Target, a DUF2750 domain-containing protein from Saccharospirillaceae: MTNPMTADEQQAIVQLSAEERFEYFLEQAVATGCVWTLRGDDGGVLMSAEGKECMPVWPSEAFAATWAVDDWADCAPFMIDLDAWMQRWLPGMQTDGLSVVVFPDDAEEGLVLRPKELKKAMQETQQG

Starting nanobody, numbered sequentially rather than by an antibody scheme: EVQLVESGGGLVQAGGSLRLSCVASGIISRGGLMAWYRQPPGNERDWVATIYRSSIHYADSVKGRFTVSRDNAKNTLYLQMNSLEPEDTATYYCWDPKNNIWGQGTLVTVSS

The predicted pose of the binder on its target:
């Protein structure tokens, strides 16, 4: 189990804007070939952002692990292969009316995108 | 694998300057997220600065006195420290969040 980021490590992250965290997420997801979320016994974690039900995603296991506390203590980081993310998860979420909140900060804020919007941004990142 | 090695620390008088280097021994992404931290003697680690692509963020206590720069060709991150104060005395570390690795640190002592 990967250790969560410490409070002092989080200080460096909270300085980034939601847009910077979004750009970093895109870069890391394409480079590593995966995205990270949280998952419990009954499936993926959802959070409320911008009045929408959102699946949170993070660029690494360590960032996701930071969130496995309090109400989410029974959840664990869950890796989704990029091909599966693009071909199964994002289309399924679009059908279910879910959005994605990318790399939320400790105030649960991050860019919220519809799955089609995020898929397009990730495809553009893959092309260069 | 990536290893980080800080250097450039030493003893300097208040008002002086030092330039710290953090050399990565492996491939790091160009414009990637990196940070400087410092740990004053007997205290917890404090965040100093974060760099991502062309954006640099500084702690209020060092803003205007410290400057971060990066040389991607040399895999090196720099911290230029000017107008040093005794309160800047600390071991300075660089951190690579992507790989969750820290350097061993370089000691800066600022005398009054």
């Amino acid at each position: 189990m990967t250790n969560p980021m410490t409070a002092d490590e989080q200080q460096a992250i909270v300085q980034l804007s939601a847009e910077e965290r979004f750009e970093y997420f895109l870069e890391q997801a394409v480079a590593t070939g995966c995205v990270w979320t949280l998952r419990g016994d009954d499936g993926g974690v959802l959070m409320s952002a911008e009045g929408k039900e959102c699946m949170p995603v993070w660029p690494s296991e360590a960032f996701a692990a930071t969130w496995a506390v309090d109400d989410w203590a029974d959840c664990a980081p869950f890796m989704i292969d990029l091909d599966a993310w693009m071909q199964r998860w994002l289309p399924g979420m679009q059908t279910d009316g879910l959005s994605v909140v990318v790399f939320p900060d400790d105030a649960e804020e991050g860019l919220v995108l519809r799955p089609k919007e995020l898929k397009k941004a990730m495809q553009e990142t893959q092309q260069g | 694998e990536v290893q980080l090695v800080e250097s450039g620390g030493g003893l300097v008088q208040a008002g002086g300057s030092l330039r710290l280097s953090c050399v990565a021994s492996g491939i790091i992404s160009r414009g990637g997220l990196m940070a400087w931290y410092r740990q004053p003697p007997g205290n917890e680690r404090d965040w100093v600065a974060t760099i991502y692509r062309s954006s640099i963020h500084y702690a209020d206590s060092v803003k205007g006195r410290f400057t971060v720069s990066r040389d991607n060709a040399k895999n090196t991150l720099y911290l230029q420290m000017n107008s040093l104060e005794p309160e800047d005395t600390a071991t300075y570390y660089c951190w690579d969040p992507k790989n969750n690795i820290w350097g061993q640190g370089t000691l800066v002592t600022v005398s009054s």

All structures and binding changes here are computed, and none has been checked by experiment.

## Mutant 1: CDR1 and CDR3

Met34Arg/Pro97Asp/Asn100Arg is predicted to bind far worse than its parent, the starting nanobody. Of the old residues, only Asn100 reaches the target, grazing Glu9. The mutant cannot be placed reliably on the target, so contacts do not reveal which substitution is responsible.

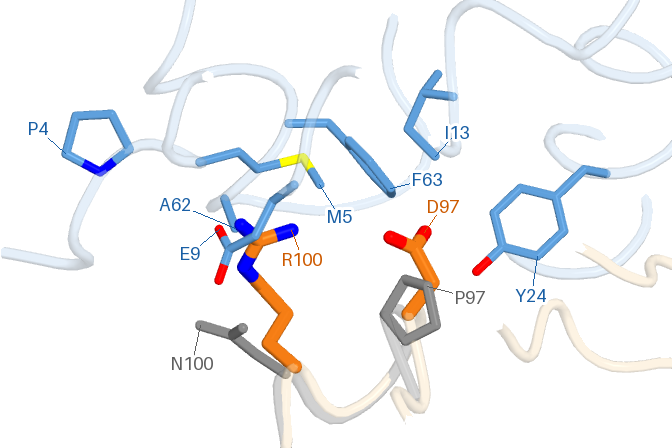
Pro97Asp and Asn100Arg are laid onto the parent's pose near target Met5, Glu9 and Tyr24, with old side chains gray, new ones orange and target residues blue. The close-ups each come from a single predicted structure, whose polar contacts are dashed; the text follows the consensus of the predictions, so the two can differ.

## Mutant 2: all three CDRs

With Arg30Lys/Tyr52Arg/Asn100Val, computed binding goes down sharply, and no dependable pose emerges. The parent's Tyr52 lies against target Glu20, Glu23 and Tyr24, hydrogen bonding to Glu27 and the Tyr24 backbone. Binder Arg30 and Asn100 make little or no contact, so losing the aromatic ring is the likeliest cause, even though arginine complements the nearby acids.

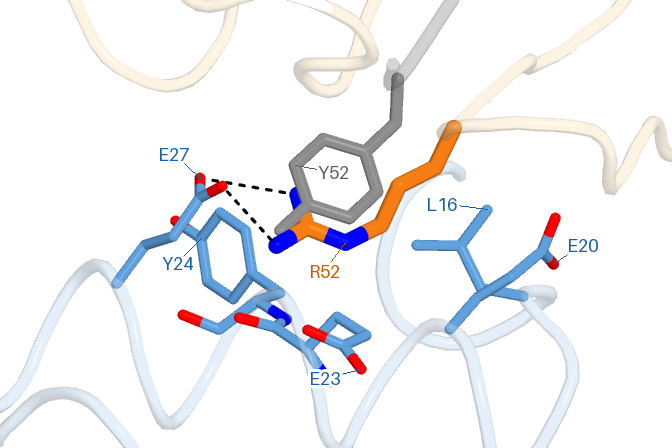
Tyr52Arg is shown beside target Glu20, Glu23, Tyr24 and Glu27.

## Mutant 3: CDR2 and CDR3

Ile56Met/Asn100Arg is predicted to strengthen binding and becomes the parent. Where Asn100 only brushed target Glu9, Arg100 forms a salt bridge with it, rests on Met5 and hydrogen bonds to the Asn3 backbone. Binder Tyr52 and His57 gain contact with target Leu16, while Trp95 leaves target Met5 and Ala12. Position 56 stays off the interface, so the long, charged arginine probably explains the gain, though it is not tested alone.

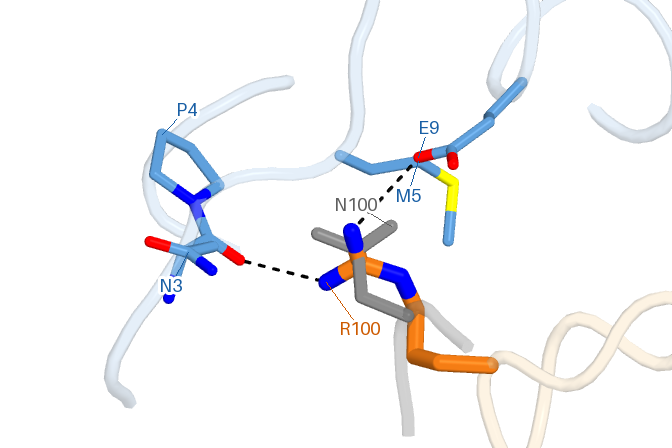
Asn100Arg appears with target Asn3, Pro4, Met5 and Glu9.

## Mutant 4: position 97

The modelled interface improves greatly with Pro97Asp, which is carried forward. This CDR3 proline only skimmed target Met5 and Ile13. Aspartate sits against target Tyr24 and hydrogen bonds to it, a natural pairing of carboxylate and phenol. Since this design contains both Asp97 and Arg100, Met34Arg becomes the main suspect in mutant 1.

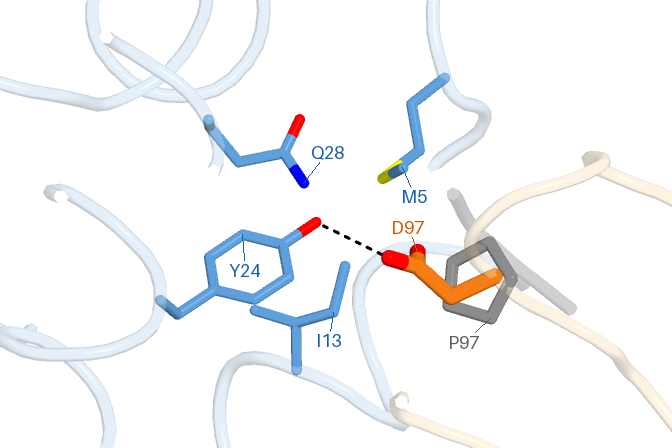
Pro97Asp is drawn among target Met5, Ile13, Tyr24 and Gln28.

## Mutant 5: CDR2 and CDR3

Arg53His/Ser54Glu/Lys98Asp is predicted to bind better and is the new parent. Arg53 formed salt bridges with target Glu23 and Glu27, whereas His53 leans on Glu23 and hydrogen bonds to Glu27. Position 54 remains out of contact, and Asp98 just reaches target Gln28. These contacts do not explain the gain, and no single substitution can be credited.

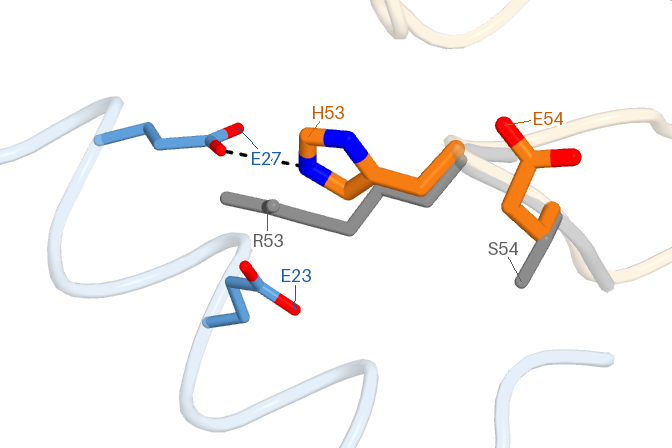
Arg53His and Ser54Glu are shown with target Glu23 and Glu27.

## Mutant 6: position 97

Asp97Lys is predicted to be harmful, so aspartate stays. Lysine keeps the packing and hydrogen bond with target Tyr24 and adds contacts with Met5 and Gln28. Target Ala12 meanwhile trades binder Leu33 for Trp95. A bond to Tyr24 is apparently not enough, and aspartate's short length or negative charge may also matter.

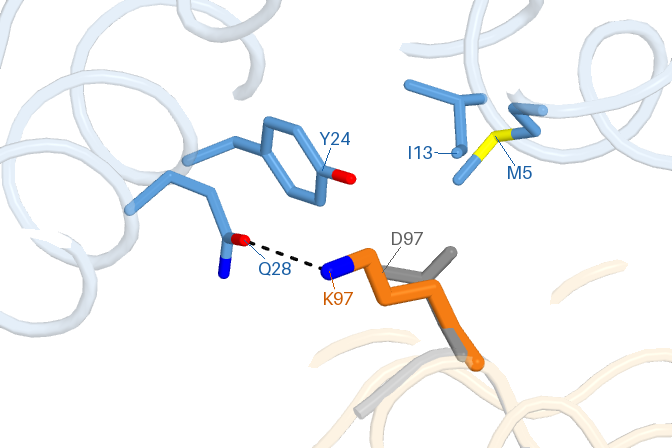
Asp97Lys appears near target Met5, Ile13, Tyr24 and Gln28.

## Mutant 7: CDR2 and CDR3

Under Ser55Asp/His57Phe/Asp97Asn the modelled interface deteriorates badly, and the parent stands. Ser55 and His57 both hydrogen bonded to target Glu20. Now Asp55 puts a negative charge beside that glutamate, and Phe57, unable to form such a bond, lies on target Ala12 and Leu16. Asn97 scarcely meets target Tyr24, and the pose shifts. Any of these changes could contribute.

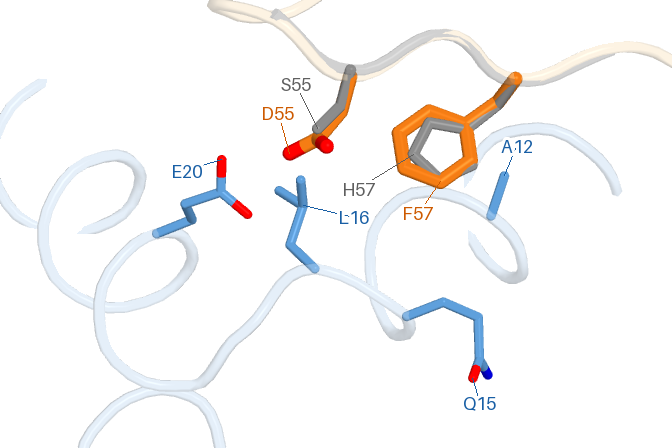
His57Phe and Ser55Asp are shown near target Ala12, Gln15, Leu16 and Glu20, with the parent laid onto the new pose.

## Mutant 8: position 100

Computed binding goes down with Arg100Lys, which is dropped. Lysine still touches target Met5 but loses the Glu9 salt bridge and the parent's hydrogen bonds to the Asn3 and Pro4 backbone. The charge is unchanged, which suggests that arginine's reach and broad guanidinium group are what link these partners.

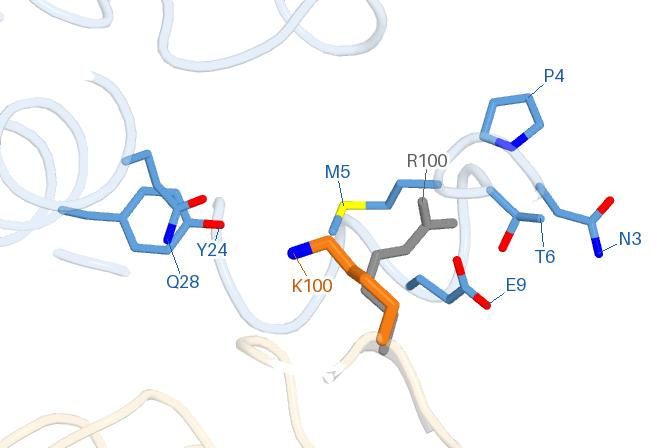
Arg100Lys is drawn with target Asn3, Pro4, Met5 and Glu9.

## Mutant 9: position 33

Leu33Phe, in CDR1, is predicted to weaken binding severely and is not kept. Both side chains cover the hydrophobic patch of target Ala12, Ile13 and Leu16. However, binder Tyr37 and Thr50 lose their hydrogen bonds to the target backbone at Ala12, as does His57 at Gln15. The larger ring probably props the surfaces apart.

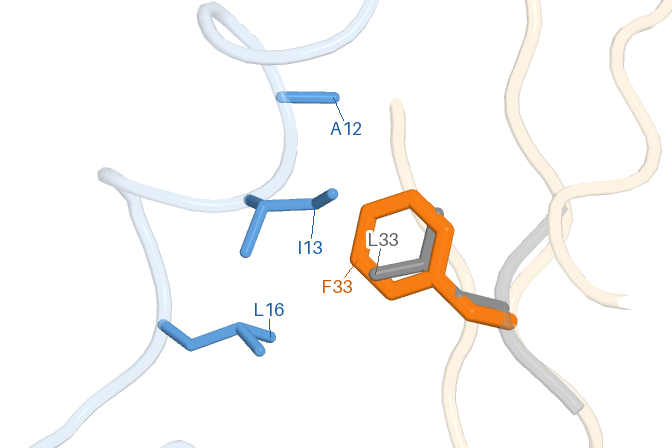
Leu33Phe faces target Ala12, Ile13 and Leu16.

## Mutant 10: all three CDRs

Leu33Arg/His53Gln/Asp98Glu is predicted to bind much worse than the parent and yields no trustworthy pose. Placing a charge where leucine met the target's hydrophobic patch is a plausible cause. The effects of replacing His53, which bonded to target Glu27, and the peripheral Asp98 cannot be separated from it.

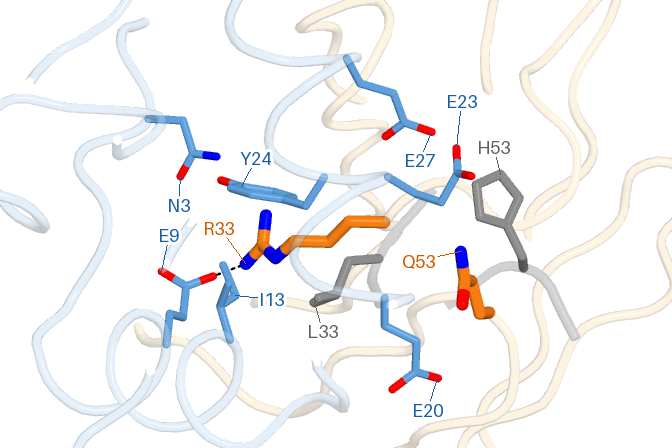
Leu33Arg and His53Gln appear with target residues including Ile13, Glu23, Tyr24 and Glu27.

## Mutant 11: CDR2 and CDR3

Computed binding falls steeply for Tyr52Leu/Asp98Ser/Arg100Ala, leaving the parent in place. Leu52 retains target Leu16 and Glu20 but gives up Glu23, Tyr24 and Glu27, including tyrosine's hydrogen bonds. Neither Ser98 nor Ala100 holds a lasting contact. The losses at positions 52 and 100 probably add together.

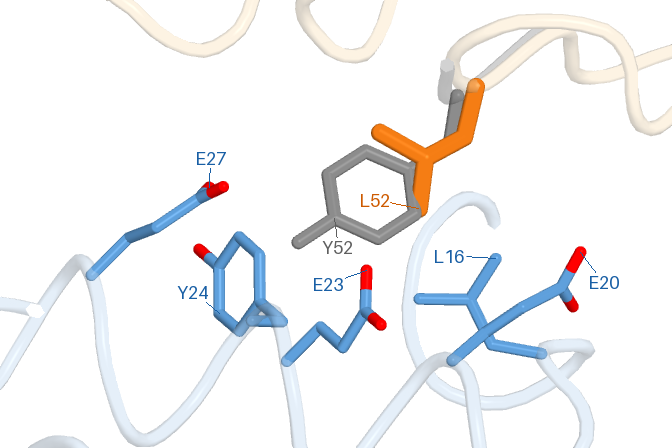
Tyr52Leu is shown against target Leu16, Glu20, Glu23, Tyr24 and Glu27.

## Mutant 12: CDR2 and CDR3

His53Arg/Asp97Trp is predicted to be very harmful and is set aside. Arg53 recovers its salt bridges with target Glu23 and Glu27. Trp97 abandons target Tyr24 and spreads over Met5, Glu9, Ala12, Ile13 and Phe63, while binder Leu33 and Tyr37 lose their hold on target Ala12. The bulky indole seems to gain its contacts at the expense of the central ones.

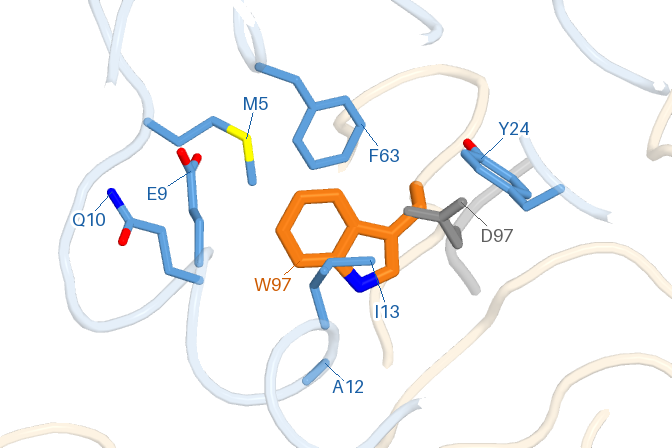
Asp97Trp is drawn among target Met5, Glu9, Ala12, Ile13, Tyr24 and Phe63.

## Mutant 13: CDR1 and CDR3

The modelled interface deteriorates with Leu33Ala/Arg100Asp, so neither is retained. Ala33 keeps only a faint contact with target Ile13, and Asp100 replaces the salt bridge to target Glu9 with a like charge. Binder Trp95 picks up target Met5, Ala12 and Ile13, which may offset part of the loss.

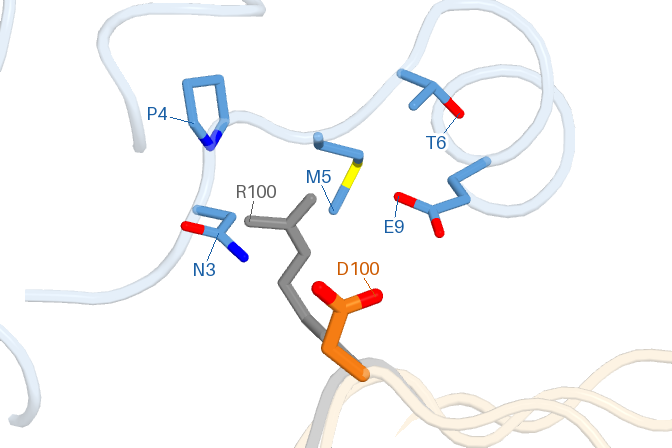
Arg100Asp appears beside target Asn3, Pro4, Met5 and Glu9.

## Mutant 14: CDR1 and CDR2

Leu33Ile/Ser55Gly is predicted to weaken binding greatly and is discarded. The nanobody adopts a different pose, with Ile33 on target Lys116 and Glu117, away from the hydrophobic patch. Gly55 lacks serine's bond to target Glu20. That loss or isoleucine's branching near the backbone might unsettle the original fit.

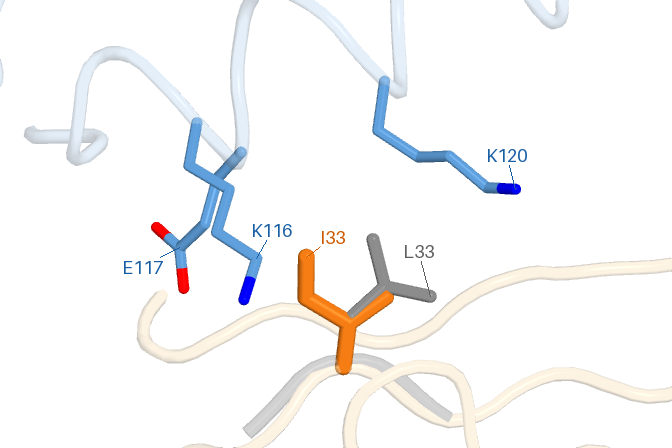
Leu33Ile is shown near target Lys116, Glu117 and Lys120, with the parent laid onto the new pose.

## Mutant 15: all three CDRs

Leu33Val/Ser55Tyr/Arg100His leaves computed binding about level, and the parent is kept. Val33 contacts target Ile13 and Tyr24. Tyr55 lies on target Glu20 and hydrogen bonds to Glu23 instead. His100 loses arginine's backbone bonds but hydrogen bonds to target Glu9. Each keeps something of the old role, although gains and losses could be cancelling.

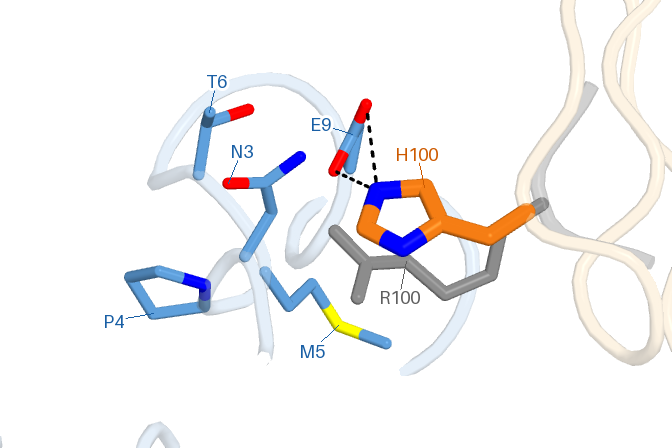
Arg100His is drawn with target Asn3, Pro4, Met5 and Glu9.

## Mutant 16: CDR2 and CDR3

Thr50Val/His57Tyr/Arg100Ile is predicted to bind far worse and goes no further. Valine matches threonine's shape but lacks the hydroxyl, and the hydrogen bond to the target's Ala12 backbone disappears. Tyr57 still bonds to target Glu20 but not to the Gln15 backbone, and Ile100 falls out of contact. The combined loss of polar contacts is a likely explanation.

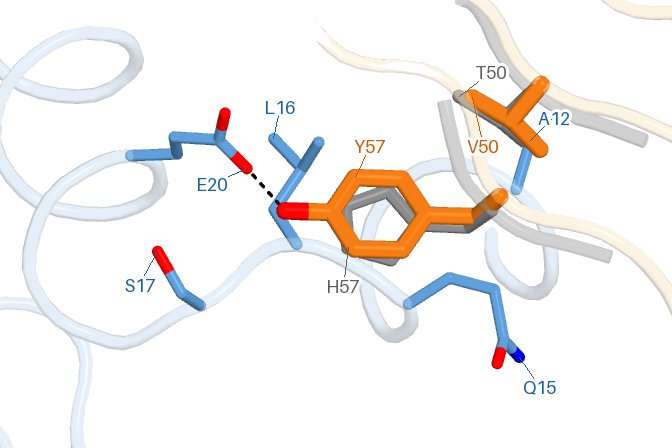
His57Tyr and Thr50Val appear with target Ala12, Gln15, Leu16 and Glu20.

## Mutant 17: CDR1 and CDR3

With Leu33Tyr/Asp97Gln/Asp98Met, computed binding drops heavily, and the parent remains. No reliable pose is found, so the new contacts are unknown. An aromatic residue at position 33 may crowd the interface, as phenylalanine seemed to, and the aspartate that bonded to target Tyr24 is also gone.

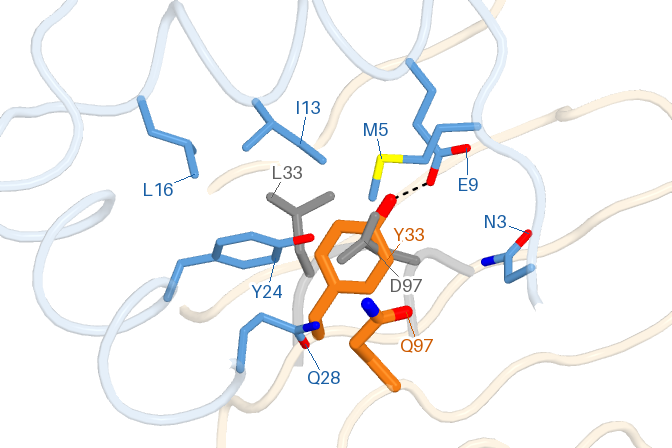
Leu33Tyr and Asp97Gln are shown with target Met5, Ile13, Leu16 and Tyr24.

## Best design

Mutant 5 is the best overall and is predicted to bind far better than the start. It carries Arg53His/Ser54Glu/Ile56Met/Pro97Asp/Lys98Asp/Asn100Arg.

Final sequence: EVQLVESGGGLVQAGGSLRLSCVASGIISRGGLMAWYRQPPGNERDWVATIYHESMHYADSVKGRFTVSRDNAKNTLYLQMNSLEPEDTATYYCWDDDNRIWGQGTLVTVSS

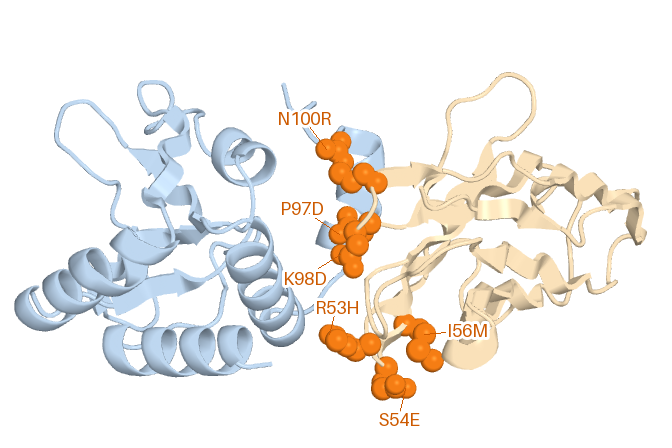
The final complex has the target in pale blue and the binder in pale orange, with side chains that differ from the start as orange spheres.

## What this target wants

At the centre, the predictions favor a medium aliphatic residue at binder position 33, with leucine covering target Ala12, Ile13 and Leu16. Valine is tolerated in one combination, while isoleucine fares poorly in another. Around it, Tyr37 and Thr50 bond to the target backbone, Trp47 lies along the same helix, and Arg45 pairs with target Asp8.

Toward target Glu20, Glu23 and Glu27, the favored design presents hydrogen-bonding side chains: Tyr52, His53, Ser55 and His57. This acidic face does not appear to demand positive charge, though these positions change only in combinations.

In CDR3, the predictions favor aspartate at 97, against target Tyr24, and arginine at 100, spanning target Glu9 and the N-terminal backbone. Lysine is a poorer choice at either position.

The predictions argue against bulk at 33 and, less directly, against charge there, tryptophan at 97 and acids at 55 or 100. Extra contacts seem worth little when they cost the hydrogen bonds to the target backbone around Ala12.